The target was a nuclear transport factor 2 family protein from Xanthomonadaceae. Its site consisted mainly of arginine-rich strands, with adjoining loops and one helix residue.

Target sequence: MKAATIRSKVEIFFKRYTATYARAMADKPGVDKAVSDAFADYFVESGPGGVHGGKNGLVFRFMARRGFSRYRRIGVQSMEISRLEVTPLQDGQHAMAQVTWDSRTVRKADGRLVRIVFDHTYFLTLVGGKPRIFAYVATDEEAILRRHRLI

Starting nanobody sequence: EVQLLESGGGEVQPGGSLRLSCAASGFTVSKQFMSWYRQAPGKQREWVSTITPNGNTYYAESVKGRFTISRDNAKNTLYLQMSSLRAEDTAVYYCATMRFPERRDSNSESEIYWGQGTLVTVKP

A model of the two together, with the target as the first chain:
Amino acid sequence: MKAATIRSKVEIFFKRYTATYARAMADKPGVDKAVSDAFADYFVESGPGGVHGGKNGLVFRFMARRGFSRYRRIGVQSMEISRLEVTPLQDGQHAMAQVTWDSRTVRKADGRLVRIVFDHTYFLTLVGGKPRIFAYVATDEEAILRRHRLI
Amino acid sequence: EVQLLESGGGEVQPGGSLRLSCAASGFTVSKQFMSWYRQAPGKQREWVSTITPNGNTYYAESVKGRFTISRDNAKNTLYLQMSSLRAEDTAVYYCATMRFPERRDSNSESEIYWGQGTLVTVKP
């Protein structure tokens, strides 16, 4: 697959992925399935808590629902991508995406709206034609949220 | 150009109710984060409640269960329904809208634009 085609497909993927997060913050139904559909059958996450991998199944969908519920309890109003940088890999079937998430959260202690930005690096496979996340590296969101008294 | 005009304050007995209104002009209430704040004599101004563009509502612990924030998009008006009022609720109440500084790629806090306030007095 040509590099320009990979960039286009990954850009469309992240537009769709961002829309899923918007529905999640609005507590719309079916969001856990939509998130699951964005991931490969097996994937790996690495963040401050270490490396974890697993199958894309019912446990993952449950964890996604818990994560969105937690964002809503904290007061997250929106999650949008403010920067997307796609690097096609040399095999023509994979890509790395560097993503800056931009969230707006109501801080319950004083009611102020706080803008939080954080970076994730995603690895996507296009094997089978449709982009799917098979790995990502997350920033320490908990540290940032704690620094701004959001948790 | 942005104007926030509060009304509905007055005197009320403990346990009573009041409804505050905030008529907004120069912007669309439903597209902004809208809040109520209050300031008691000799105290710092404190946050009371927020309603977001998507309709989520948030309350300070001291008013949770007693106050309800709402809006009427057709009238471009924010409301605060206050019930079970206590002496501690005596304050000047301010309507506020929240805006972020332009084009920041880092963590930031909103700027607050205030109305002139309306006095609520809960008699002892």

All structures and binding outcomes here were computational predictions, with none measured experimentally. Residues were numbered sequentially along each chain, without an antibody scheme. Every mutation was made in the nanobody, on the running best, which was initially the starting sequence.

The first design combined M98R and I112L in CDR3, where M98 had rested against target G111 and R112, and I112 against R112. The modelled interface deteriorated, and no reliable pose emerged. Repulsion between the new arginine and target R112 was plausible, although the two mutations were not separated.

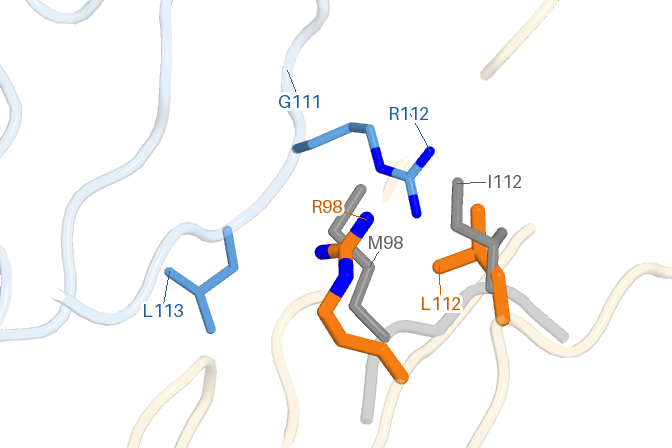
M98R and I112L near target G111, R112 and L113, with old side chains gray, new ones orange and target residues blue. The close-ups each come from a single predicted structure, whose polar contacts are dashed; a bond that most other predictions lack is treated as absent in the text.

R104P replaced a CDR3 arginine whose backbone had hydrogen-bonded to target R115. The modelled interface deteriorated, leaving the nanobody's placement uncertain. Proline restricts the backbone, which may have been unfavorable in this version of the loop.

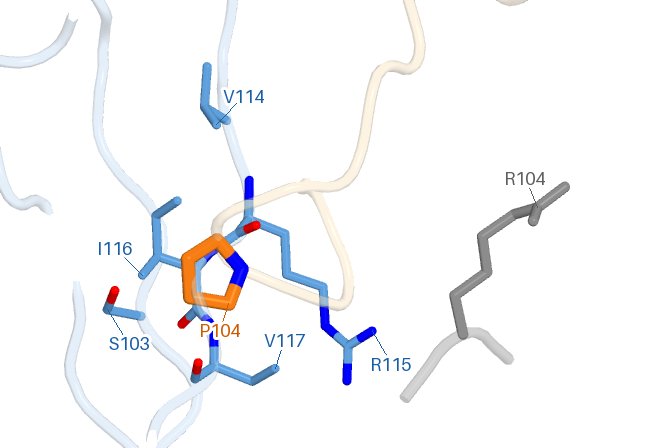
R104P beside target V114, R115 and I116.

E109Y and E111Q removed two CDR3 charges. Binder E109 had formed salt bridges with target R107 and R112, whereas E111 had only grazed R112. With this pair the modelled interface deteriorated and could not be defined confidently. Loss of the salt bridges was the likeliest cause, though neither mutation was tried alone.

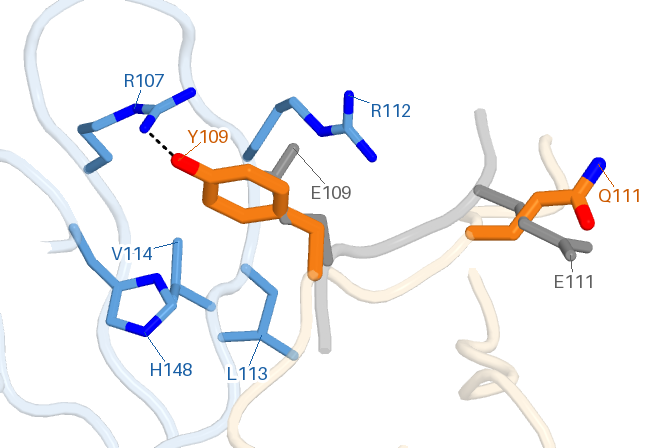
E109Y and E111Q with target R107, R112 and V114.

D105Q and S110Y were also paired in CDR3. D105 had lightly touched target R115 and V117, while S110 had hydrogen-bonded to target R112 and L113 and lain against the latter. The modelled interface deteriorated, with no dependable pose. Tyrosine may have been too bulky so near the strand, but D105Q could also have contributed.

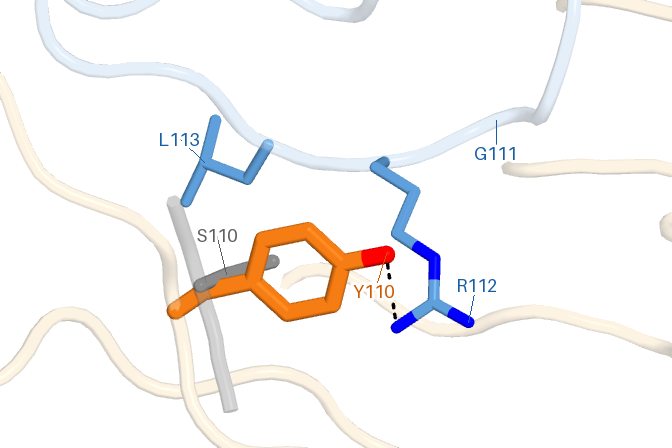
S110Y beside target G111, R112 and L113.

The next design joined M98Q to R104P, altering the methionine against target G111 and R112 and the arginine whose backbone bonded to target R115. The modelled interface improved, and both mutations entered the running best. Q98 hydrogen-bonded to the backbone of target G111 and L113 and packed against L113, while P104 scarcely met R115. Because R104P alone had been unfavorable, the gain probably came from glutamine, whose neutral amide can pair with exposed backbone groups.

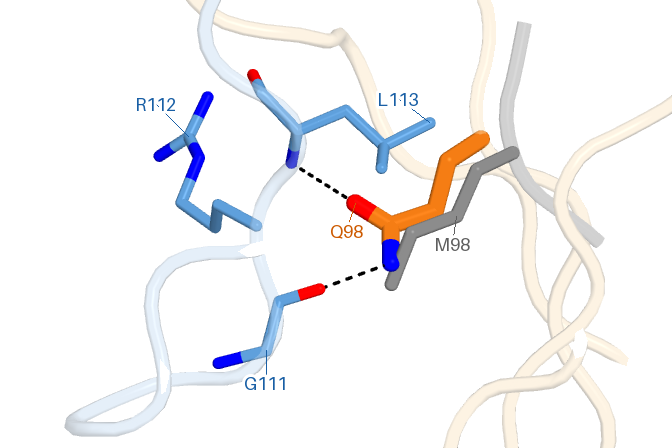
M98Q with target G111, R112 and L113.

Y58F in CDR2 was combined with F100R in CDR3. Y58 had contacted target G75, Q77 and V106, hydrogen-bonding to Q77, and F100 had covered target R104, L113, V114 and R115. The modelled interface deteriorated, and new contacts could not be assigned. Either the missing hydroxyl or the exchange of a ring for a positive charge could have been responsible.

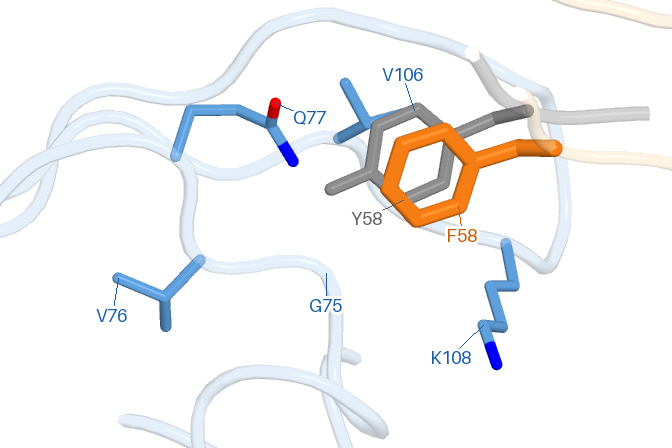
Y58F near target G75, Q77 and V106.

D105V changed the CDR3 aspartate lying at the fringe of target R115 and V117. The modelled interface deteriorated sharply, without a credible pose. The aspartate's sparse contacts did not explain so large an effect.

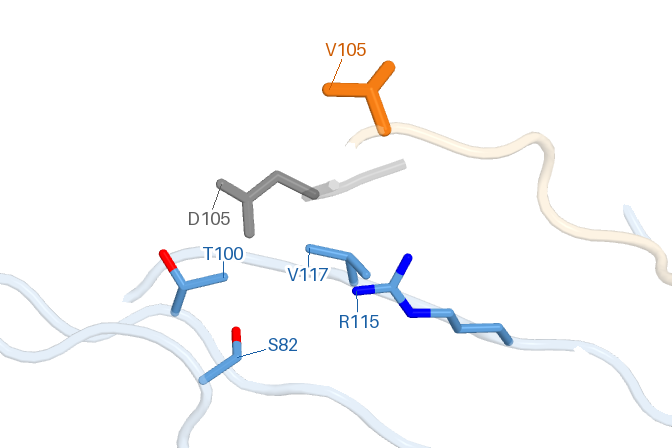
D105V near target T100, R115 and V117.

S106R lengthened a CDR3 residue that had hydrogen-bonded through its backbone to target R115. The modelled interface improved, making this design the running best. R106 lay along target V117 and formed a salt bridge with D119, suggesting that its reach and charge suited this acidic spot on a largely basic site. Binder P104 also gained a backbone hydrogen bond to target R115, while binder E109 gained packing, and S110 a hydrogen bond, with target R112.

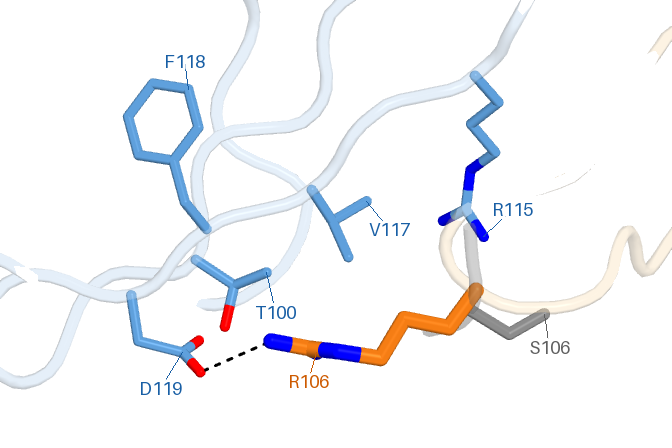
S106R with target R115, V117 and D119.

F100R was then made alone, removing the ring that lay across target R104, L113, V114 and R115. A large deterioration of the modelled interface followed, and the pose was unresolved. Phenylalanine probably suited the nonpolar parts of this patch, whereas arginine brought like charge between two target arginines.

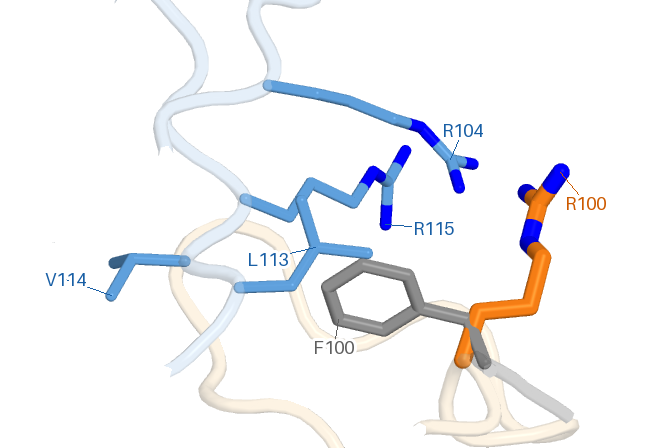
F100R among target R104, L113, V114 and R115.

N56L and R106H replaced, respectively, a CDR2 asparagine hydrogen-bonded to target Q77 and the CDR3 arginine engaging target V117 and D119. The modelled interface deteriorated greatly. L56 only brushed Q77, and H106 made marginal contact with R115 and V117. Binder W47 gained packing against target K108, but binder P104 and D105 lost contacts with target R115, as did N107 with target H148. The missing salt bridge and hydrogen bonds probably mattered, though each mutation's share was unknown.

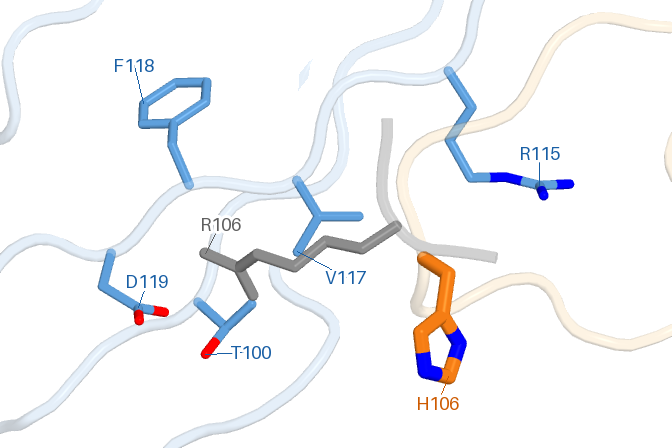
R106H with target R115, V117 and D119.

T52F enlarged a CDR2 threonine that had sat against target Q77. The modelled interface deteriorated markedly, and the nanobody could not be placed reliably. There may have been too little room for a phenyl ring beside that glutamine.

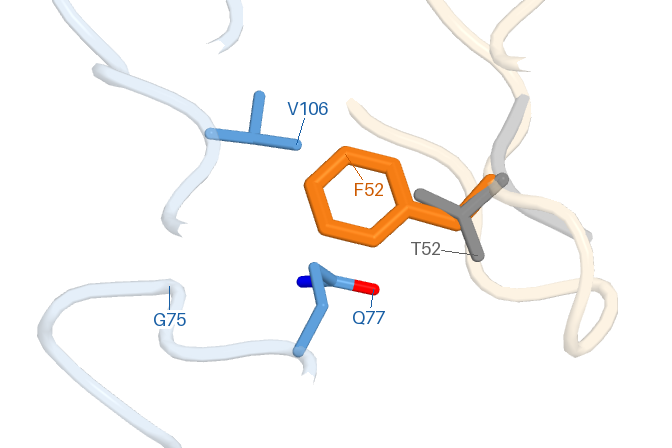
T52F near target G75, Q77 and V106.

S110A removed a CDR3 hydroxyl that had hydrogen-bonded to target R112 and the backbone of L113. Here the modelled interface improved, and the mutation was carried forward. A110 kept the main-chain bonds to both residues and the packing against L113. New hydrogen bonds linked binder Y37 to the target D110 backbone and binder Q98 to target R112, and binder W47 met target K108. The hydroxyl thus appeared dispensable, and a smaller side chain may have let its neighbors settle closer.

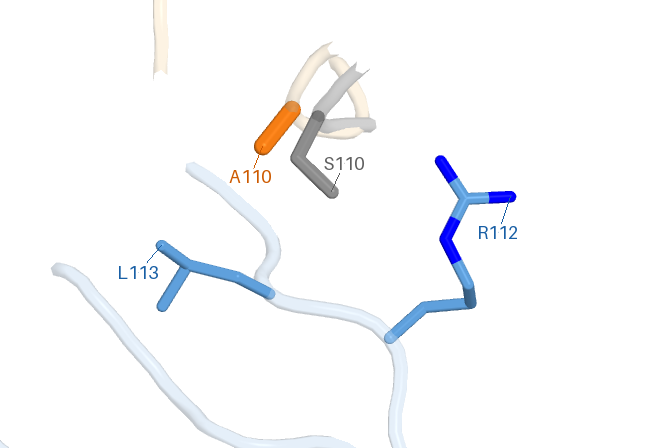
S110A beside target R112 and L113.

A110E placed a carboxylate at the same position, where alanine had been held by its backbone to target R112 and L113. The modelled interface deteriorated severely, yielding no trustworthy pose. Despite the nearby arginine, glutamate was probably too large, consistent with the earlier design containing tyrosine there.

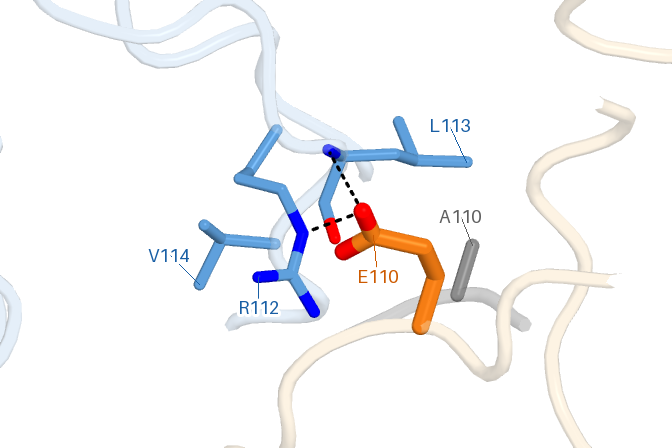
A110E beside target R112, L113 and V114.

Q98R exchanged the CDR3 glutamine that had hydrogen-bonded to target G111, R112 and L113. The modelled interface deteriorated substantially. The nanobody adopted a different pose, with R98 against target V59 and M63. As suspected for M98R, a long cationic side chain seemed poorly tolerated next to target R112.

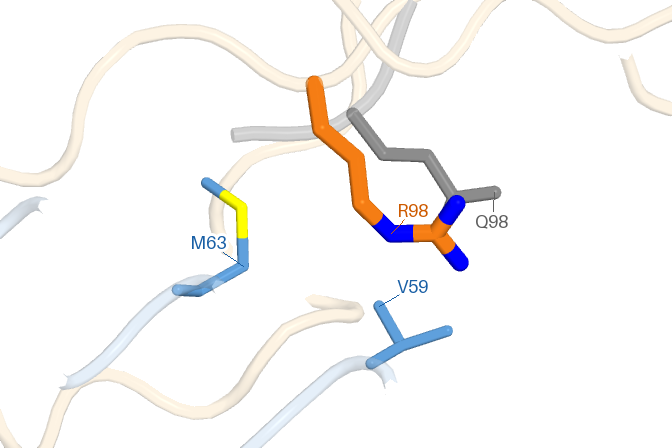
Q98R with target V59 and M63.

N107I altered a CDR3 asparagine that had paired backbones with target R115, hydrogen-bonded to the V117 backbone and touched H148. The modelled interface deteriorated. I107 retained only the H148 contact, although binder R106 gained a main-chain bond with target V117. The asparagine amide had probably helped fasten the loop to the strand in a way isoleucine could not.

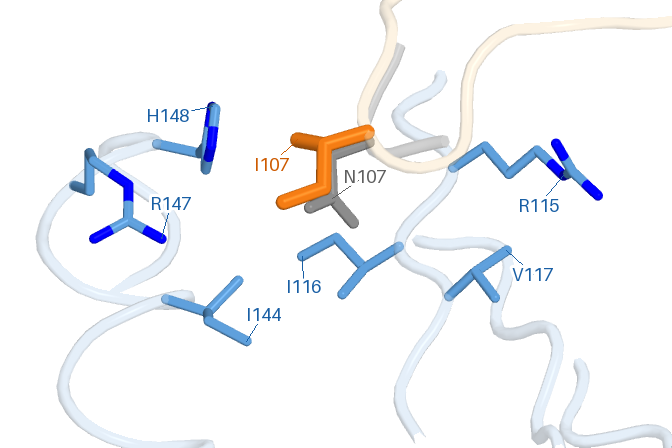
N107I near target R115, V117 and H148.

The best design overall carried M98Q, R104P, S106R and S110A. Its modelled interface was greatly improved over the start and was predicted with confidence.

Final nanobody sequence: EVQLLESGGGEVQPGGSLRLSCAASGFTVSKQFMSWYRQAPGKQREWVSTITPNGNTYYAESVKGRFTISRDNAKNTLYLQMSSLRAEDTAVYYCATQRFPERPDRNSEAEIYWGQGTLVTVKP

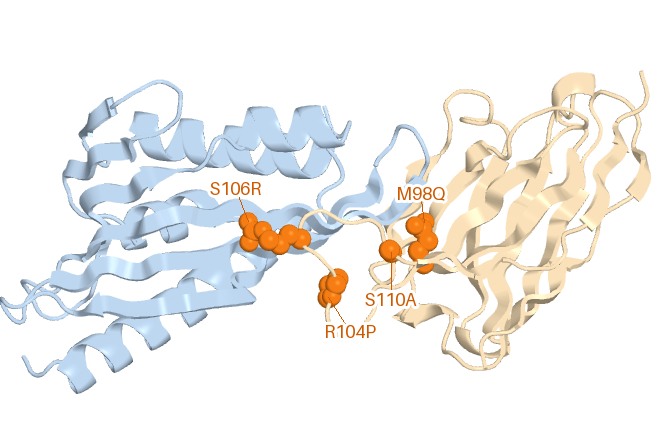
The final complex, with the target pale blue, the nanobody pale orange and side chains differing from the start as orange spheres.

Taken together, the predictions favored a CDR3 running along the target strand from R112 to V117, held by backbone hydrogen bonds. On the binder, they favored neutral amides at 98 and 107 to bond with the target backbone, an aromatic ring at 100, and a small residue at 110, preferably alanine. Charge was best placed opposite a partner, with binder R106 facing target D119 and, on less direct evidence, binder E109 facing target R107 and R112. Binder F33, Y37, W47 and Y58 completed the interface around target Q77, V106 and the K108 to G111 stretch, though none was varied alone. The predictions disfavored arginine at binder positions 98 and 100, bulky residues at 52 and 110, and branched hydrophobic replacements for D105 and N107.